Scientist: On this target, a thioredoxin family protein from an uncultured Aquimarina species, one helix tyrosine stands out because three phenylalanines of the antibody crowd around it. The target sequence: MYTEKEHLVLYDFISEHCLPCKMMKPTMVALKKRMKGKIDIVKISADESPDYAKALNLKSFPSFVLVKENNIIWRHSGMLSLKDFIEALNEFVTLKTK
The binder is an antibody Fv with a heavy chain (HC) and a light chain (LC), and it is the first reference. The starting sequences: VH: QVQLQQPGTDLVKPGASVKLSCKASGYKNMFVFLHWVKQRPGQGLEWIGNIFQFFGSENQNEKFKNKATLTVDKSSSTAYMHLSSLTSEDSAVYYCAIYDDDEDYWGQGTTLTVSS VL: DIVMTQSQKFMSTSVGDRVSVTCKASQNSHGYIAWYQQKPGQSPKALIYSAKKRESGVPDRFTGSGSGTDFTLTISDVQSEDLTEYFCEQRYFMPRTFGGGTKLEIK

In silico complex, binder last:
Amino acid sequence: MYTEKEHLVLYDFISEHCLPCKMMKPTMVALKKRMKGKIDIVKISADESPDYAKALNLKSFPSFVLVKENNIIWRHSGMLSLKDFIEALNEFVTLKTK
Amino acid sequence: QVQLQQPGTDLVKPGASVKLSCKASGYKNMFVFLHWVKQRPGQGLEWIGNIFQFFGSENQNEKFKNKATLTVDKSSSTAYMHLSSLTSEDSAVYYCAIYDDDEDYWGQGTTLTVSS
Amino acid sequence: DIVMTQSQKFMSTSVGDRVSVTCKASQNSHGYIAWYQQKPGQSPKALIYSAKKRESGVPDRFTGSGSGTDFTLTISDVQSEDLTEYFCEQRYFMPRTFGGGTKLEIK
Repeated sequence: MYTEKEHLVLYDFISEHCLPCKMMKPTMVALKKRMKGKIDIVKISADESPDYAKALNLKSFPSFVLVKENNIIWRHSGMLSLKDFIEALNEFVTLKTK
Repeated sequence: QVQLQQPGTDLVKPGASVKLSCKASGYKNMFVFLHWVKQRPGQGLEWIGNIFQFFGSENQNEKFKNKATLTVDKSSSTAYMHLSSLTSEDSAVYYCAIYDDDEDYWGQGTTLTVSS
Repeated sequence: DIVMTQSQKFMSTSVGDRVSVTCKASQNSHGYIAWYQQKPGQSPKALIYSAKKRESGVPDRFTGSGSGTDFTLTISDVQSEDLTEYFCEQRYFMPRTFGGGTKLEIK
């Protein structure tokens, strides 16, 4: 019913053959730092865990899925700049502060 | 403490059906696959299938498509495997497992005995 | 289905030895191989994933190696608690399949 803590998890789906994924490494490092204590970032290799691509209909990488309280509340396929990433995610971080 | 809780034993008659349960205790992440594995006495392991806890969508070993049906009750964090038309070949230990990026979790297994 | 062959069902070894358990896949499984330990009356315990990566909390004496179709679990400095059964599993092809197991026994 109630969760005492609303937990936000951003799943970062990557592939070993994904140049855009490698190019996003500095962005993901900066994002993790800026979202510390707000959003947990979990990296998942679609090569090691292919069932996720099927279950989530992932067509390209990187792909991002934001989950809150067992609901997908945001998705994005492809690269994002740090600025655009922060803008997209901040909408959900501030939802608790009415 | 995270635990996958399974009943220890179940005894059923040939031709019946059974519903085996696997309850996650202290594990809140439903964005994972829960796997079911069969082990007959003195033999190796056989993958039955898995279910994405989040959507309840399953991937199943074709060998078991007419034998096993996987479901999940998200509100109780309990996965179920329904086995139908039981024969002595279904007598086995059945494990549930979740592979997390931090740690693997295995149930203790349910020993199913199919006997007249 | 991909057949995973562990050709030796039993292997004799002694505490302190190095032993290697082999596993052969019927097709190239692209390194998506796991290794499990199973003690009598217990559930399997994952040791190795992706052929070479050690699971958290698994002692350094367990190492995985191999590529293509041929994979090996090596246990250096065998301990008495290691004298139990080991299974490989391929995770690349559906369905996932396990080897038949190799039981390490005292020499």
How does it sit on that tyrosine?

Colleague: The tyrosine is Y52, and HC F31, F33 and F52 all pack on it. F31 reaches furthest, into a greasy patch of Y11, F13, L56, V65, V67 and I72, and its backbone hydrogen-bonds to Y52. HC F55 adds to L56, while HC F54 covers V67, N70, N71 and I72. Around this core lie polar contacts: HC N50 to D51, HC N59 to K54, and LC S50 and K53 to E48. Binder positions are counted straight along each chain. Keep in mind that a structure prediction model produced every pose and every binding outcome here; none is a laboratory measurement.

Scientist: The first step is D to Q at HC position 101, in CDR-H3. The aspartate only grazes V42. Does removing its charge matter?

Colleague: Hardly: the predicted effect is neutral, and the reference keeps D101. Q101 just brushes K43. Elsewhere LC Y32 gains S49 and P50, while HC N59 loses its hydrogen bond to K54. The likely reason is that this side chain sits at the margin in either form.

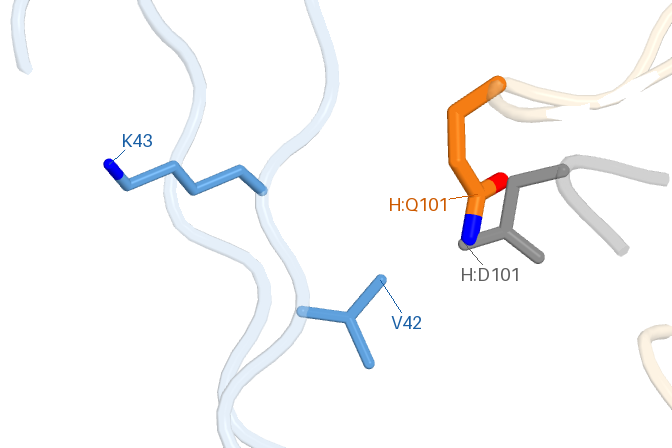
Close-up of D to Q at HC position 101, with the old side chain in gray, the new one in orange and target residues V42 and K43 in blue. The close-ups each come from a single predicted structure, whose polar contacts are dashed; the description keeps to bonds found in a majority of the models.

Scientist: Next, two heavy-chain swaps together: F to E at position 33, which packs on D51, Y52 and A55, and N to Q at position 59, which hydrogen-bonds to K54.

Colleague: The modelled interface deteriorates sharply, so the reference stands. The prediction settles on no reliable placement, which leaves no new contacts to read. A negative charge replacing an aromatic ring beside D51 is a plausible cause, but the pair can't be separated.

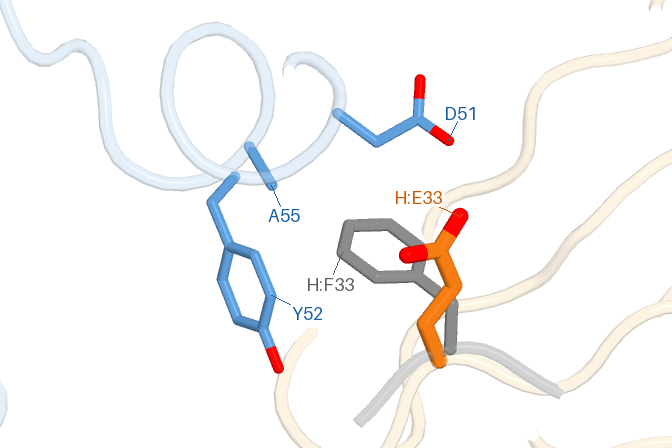
Close-up of F to E at HC position 33, the variant laid onto the earlier design's pose, with target residues D51, Y52 and A55.

Scientist: Now a triple step: HC N to G at position 50, HC F to H at position 55 and LC Y to H at position 32. The old residues hydrogen-bond to D51, pack on L56, and pack on D47 and E48, in that order.

Colleague: Strongly negative, by prediction, and the reference is unchanged. Again the binder has no dependable position. Glycine has no side chain to bond with D51, and histidine is more polar than the phenylalanine it replaces over L56. Either could contribute; the step doesn't say which swap does the damage.

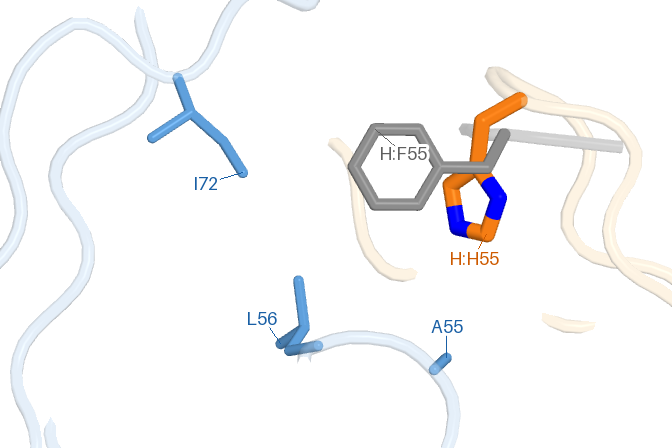
Close-up of F to H at HC position 55, the variant laid onto the earlier design's pose, with target residues A55, L56 and I72.

Scientist: Then two swaps in CDR-H1: F to H at position 31, the residue deep in the greasy patch, and F to Y at position 33, beside D51, Y52 and A55. Both newcomers are still aromatic rings.

Colleague: That isn't enough. The predicted effect is heavily negative, no trustworthy pose emerges, and the reference remains. Both swaps add polarity where the surroundings are largely greasy, which may be the trouble, though their shares are unknown.

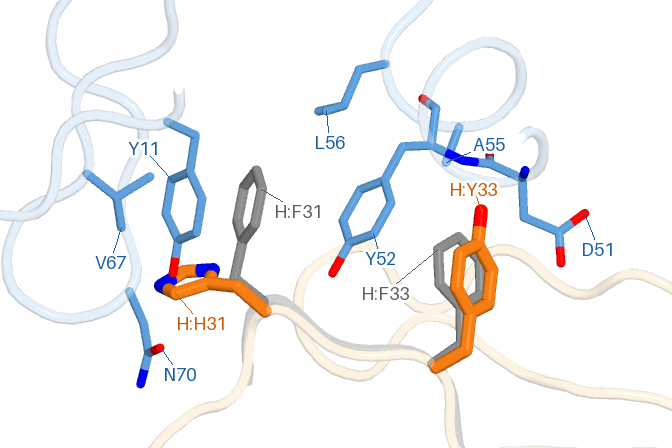
Close-up of F to H at HC position 31 and F to Y at HC position 33, the variant laid onto the earlier design's pose, with target residues Y11, D51, Y52, A55, L56, V67 and N70.

Scientist: The next step keeps F31 and makes three other heavy-chain swaps: F to V at position 33, F to Y at position 52 and D to T at position 101. F52 packs on Y52, A55 and L56; the other two contacts are as before.

Colleague: The modelled interface deteriorates severely, and the reference holds. The model can't place this variant with any certainty. Valine is smaller than phenylalanine and has no ring to set against Y52, which is one possible reason. D101 is a less likely culprit, since its change to Q makes little difference.

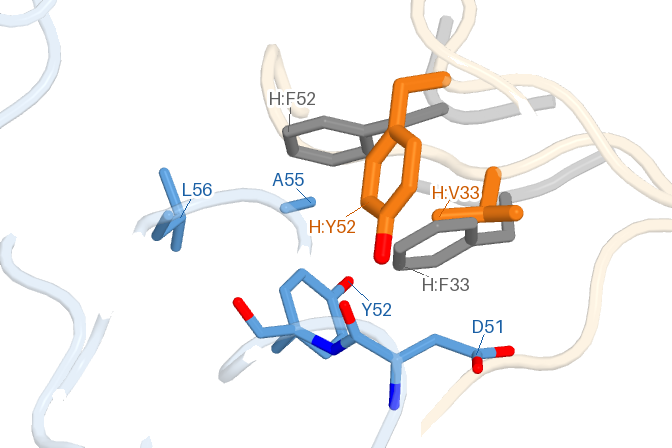
Close-up of F to Y at HC position 52 and F to V at HC position 33, the variant laid onto the earlier design's pose, with target residues D51, Y52, A55 and L56.

Scientist: Here is a single swap: F to S at HC position 31. Its ring touches Y11, F13, Y52, L56, V65, V67 and I72.

Colleague: With nothing else changed, the predicted effect is still strongly negative, and F31 stays in the reference. The pose is lost. Serine is small and polar, so it probably can't fill the space the ring occupies among those greasy residues.

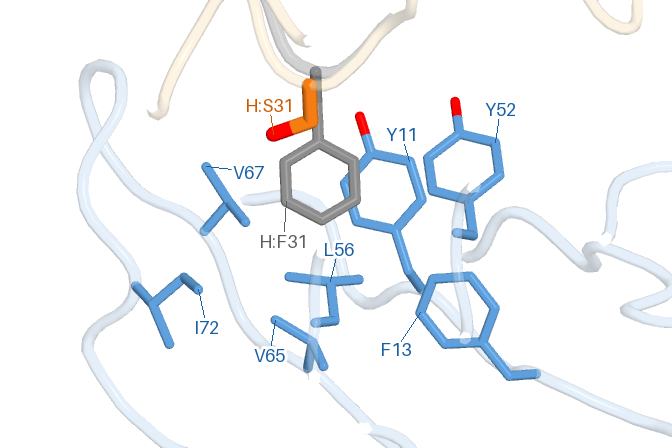
Close-up of F to S at HC position 31, the variant laid onto the earlier design's pose, with target residues Y11, F13, Y52, L56, V65, V67 and I72.

Scientist: What about F to Q at HC position 52, over Y52, A55 and L56, together with R to I at LC position 96, which only skims D51?

Colleague: Another large loss in the prediction, with no credible pose and no change of reference. Glutamine puts a polar amide where a ring lies on greasy neighbors, a likely weakness. The arginine swap also removes a positive charge near D51, so the blame stays shared.

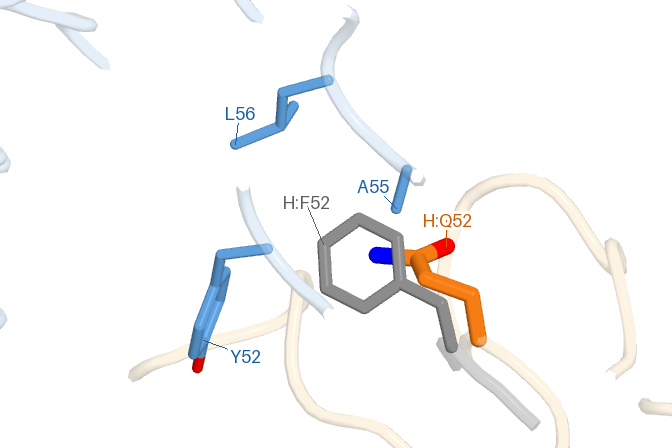
Close-up of F to Q at HC position 52, the variant laid onto the earlier design's pose, with target residues Y52, A55 and L56.

Scientist: Now K to T at HC position 28, where the lysine barely meets N70, and S to Y at LC position 50, where the serine hydrogen-bonds to E48.

Colleague: The modelled interface improves, and this pair becomes the reference. The binder shifts: LC Y50 packs on H17 and D47, HC Y99 reaches E48, and LC Y32 adds S49 and P50. In exchange, F31 gives up Y52 and V65. T28 has no steady contact, so the larger surface of Y50 is the more visible gain, but the swaps come as a pair.

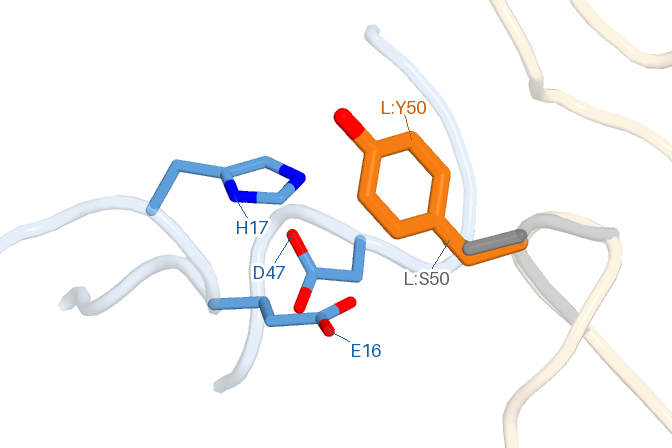
Close-up of S to Y at LC position 50, the old binder laid onto the new pose, with target residues E16, H17 and D47.

Scientist: Staying on the light chain, Y to S at position 32 comes with R to F at position 91. The tyrosine packs on D47, E48, S49 and P50; the arginine forms a salt bridge with E48, hydrogen-bonds to its backbone and packs on S49.

Colleague: The predicted effect is very negative, so both residues stay. No firm pose remains. Phenylalanine can't replace the arginine's charge opposite E48, which may explain part of it; the serine's share is unclear.

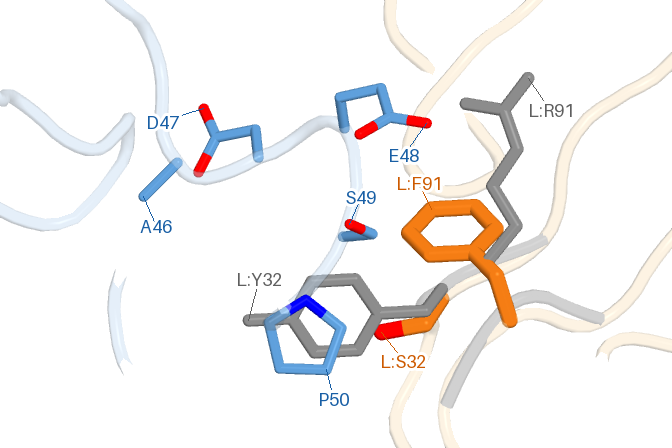
Close-up of Y to S at LC position 32 and R to F at LC position 91, the variant laid onto the earlier design's pose, with target residues A46, D47, E48, S49 and P50.

Scientist: And Y to N at LC position 32 by itself, replacing the ring that lies along D47 to P50?

Colleague: This one is positive in the prediction, and N32 enters the reference. Its side chain hydrogen-bonds to the backbone of D47. On the heavy chain, F31 regains Y52 and N59 regains K54, though Y99 loses E48. A compact amide probably suits this polar loop.

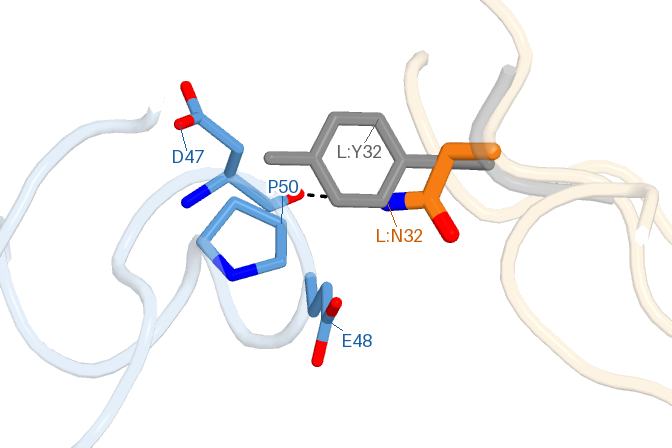
Close-up of Y to N at LC position 32, the old binder laid onto the new pose, with target residues D47, E48 and P50.

Scientist: Next come HC M to Q at position 30, HC F to V at position 31 and LC N to E at position 32. M30 grazes N70, F31 sits in the greasy patch, and N32 holds the backbone of D47.

Colleague: The modelled interface deteriorates greatly, and the reference survives intact. There is no confident placement to inspect. Valine fills less of the patch than phenylalanine, and glutamate brings a negative charge close to D47 and E48; either is a reasonable suspect.

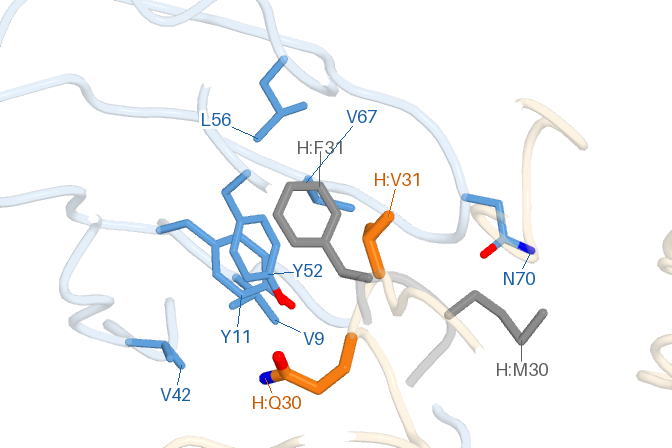
Close-up of F to V at HC position 31 and M to Q at HC position 30, the variant laid onto the earlier design's pose, with target residues V9, Y11, V42, Y52, L56, V67 and N70.

Scientist: Perhaps a bulkier aliphatic works: HC F to L at position 31, with LC Y to M at position 50 and LC R to H at position 96. Y50 now packs on D47 and E48, and R96 has a salt bridge with D51.

Colleague: It doesn't help. The prediction falls far below the reference, which stays, and the pose is unreliable. Leucine is greasy but lacks the aromatic ring, so that may count against it, while the two light-chain swaps cloud the reading.

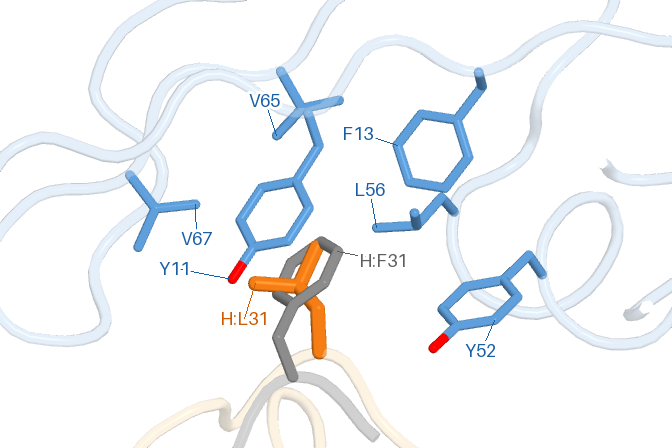
Close-up of F to L at HC position 31, with target residues Y11, F13, Y52, L56, V65 and V67.

Scientist: R to Y at LC position 91 is tried alone. In the present pose the arginine only touches P50 lightly.

Colleague: The predicted effect is strongly negative, and R91 is kept. Oddly, Y91 packs on P50 more fully than the arginine does. The contacts don't explain this loss.

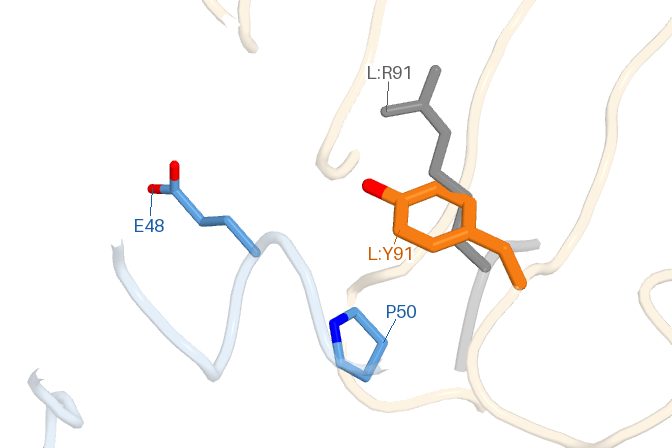
Close-up of R to Y at LC position 91, with target residues E48 and P50.

Scientist: Now three heavy-chain swaps: M to L at position 30, F to I at position 54 and D to G at position 101. M30 skims N70, F54 packs on V67, N70, N71 and I72, and D101 puts a negative charge near E48.

Colleague: The modelled interface improves, and all three join the reference. L30 packs on N70 and its backbone hydrogen-bonds there. I54 keeps N70 and N71 but drops V67 and I72, while F31 picks up V65 and I72. G101 bonds to S49 through its backbone. Relief of the repulsion with E48 is a sensible partial reason, but no single swap earns the credit.

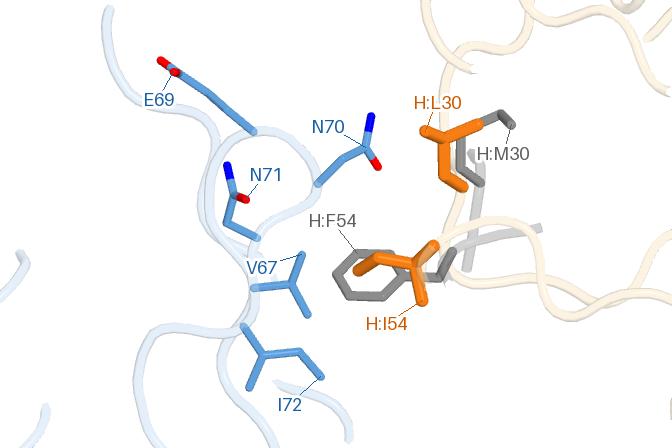
Close-up of F to I at HC position 54 and M to L at HC position 30, with target residues V67, E69, N70, N71 and I72.

Scientist: The following step has HC N to D at position 29, HC F to E at position 55 and LC R to Y at position 91. N29 hydrogen-bonds to Y11, F55 packs on L56 and I72, and R91 lightly meets P50.

Colleague: A severe predicted loss, with the reference unchanged. The binder lands in a different pose, and none of the three new residues keeps a steady contact. R91Y is already harmful alone; a charged glutamate in place of F55's greasy ring probably adds to it.

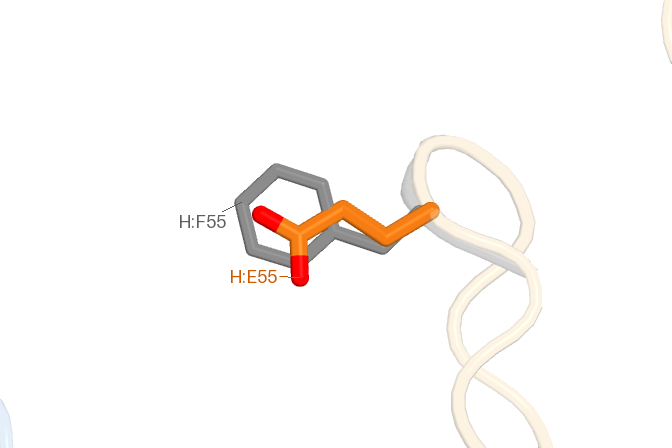
Close-up of F to E at HC position 55, the old binder laid onto the new pose, with no target residue close enough to be drawn.

Scientist: N to D at HC position 29 returns, now with HC D to K at position 100 and LC Y to S at position 50. D100 lies near D51, a like charge, and Y50 hydrogen-bonds to E16 while packing on D47 and E48.

Colleague: The predicted effect is negative, though less drastic, and the reference stays. D29 only brushes Y11 and N70, K100 finds no lasting partner, and S50 keeps E48 but loses E16 and D47. The smaller serine offers less surface, a likely but unproven contributor.

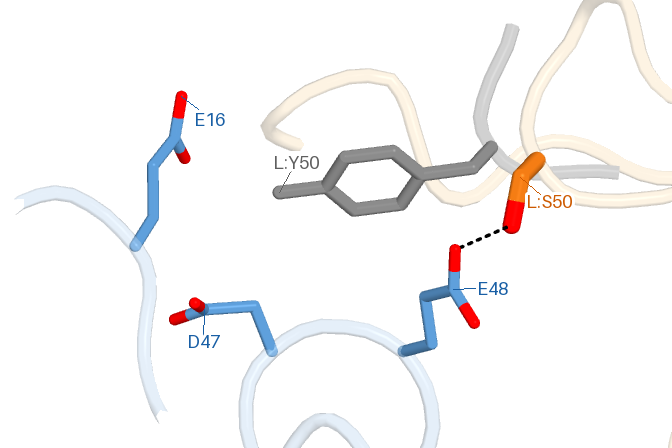
Close-up of Y to S at LC position 50, with target residues E16, D47 and E48.

Scientist: F to M at HC position 31, alone: long, flexible and greasy. Can it take over the patch?

Colleague: Not according to the prediction. The modelled interface deteriorates drastically, the pose dissolves, and F31 remains. Methionine is greasy enough, so the missing aromatic ring is the likelier problem.

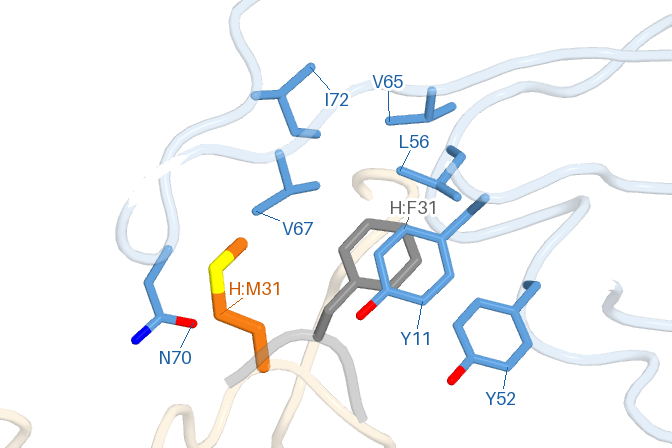
Close-up of F to M at HC position 31, the variant laid onto the earlier design's pose, with target residues Y11, Y52, L56, V65, V67, N70 and I72.

Scientist: So which design is best overall?

Colleague: The reference set by the step that brings in L30, I54 and G101, which also carries T28 on HC and N32 and Y50 on LC. It is predicted to be far better than the start, with a confident modelled interface. The final sequences: VH: QVQLQQPGTDLVKPGASVKLSCKASGYTNLFVFLHWVKQRPGQGLEWIGNIFQIFGSENQNEKFKNKATLTVDKSSSTAYMHLSSLTSEDSAVYYCAIYDGDEDYWGQGTTLTVSS VL: DIVMTQSQKFMSTSVGDRVSVTCKASQNSHGNIAWYQQKPGQSPKALIYYAKKRESGVPDRFTGSGSGTDFTLTISDVQSEDLTEYFCEQRYFMPRTFGGGTKLEIK

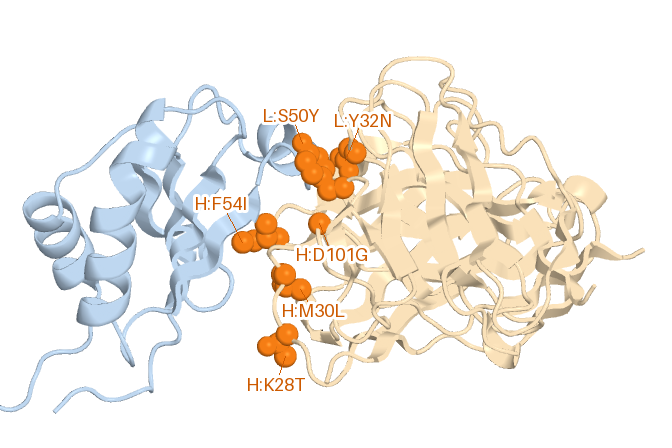
The whole final complex, with the target in pale blue, the binder in pale orange and the side chains that differ from the start as orange spheres.

Scientist: What does this target want from a binder, then?

Colleague: The predictions favor an aromatic core on the heavy chain. F31 is the clearest case: serine and methionine each fail alone, and histidine, valine and leucine fail in company. F33, F52 and F55 also look best left as phenylalanine around Y52, A55 and L56, though every replacement there is tested alongside other swaps.

At the rim, polar side chains fit: HC N50 toward D51, HC N59 toward K54 and HC N29 toward Y11, again with evidence only from combined steps. Near N70, leucine at HC position 30 and isoleucine at 54 are accepted as part of a winning set.

The loop from D47 to S49 is polar and acidic. LC N32 is favored there on its own evidence, and LC Y50 appears better than serine, with its partners' effects mixed in. LC R91 should stay, since tyrosine fails alone, for reasons the contacts leave open. LC K53, which pairs with E48, is never varied.

What to avoid is polar or smaller replacements in the aromatic core and, more tentatively, extra negative charge near D47, E48 and D51.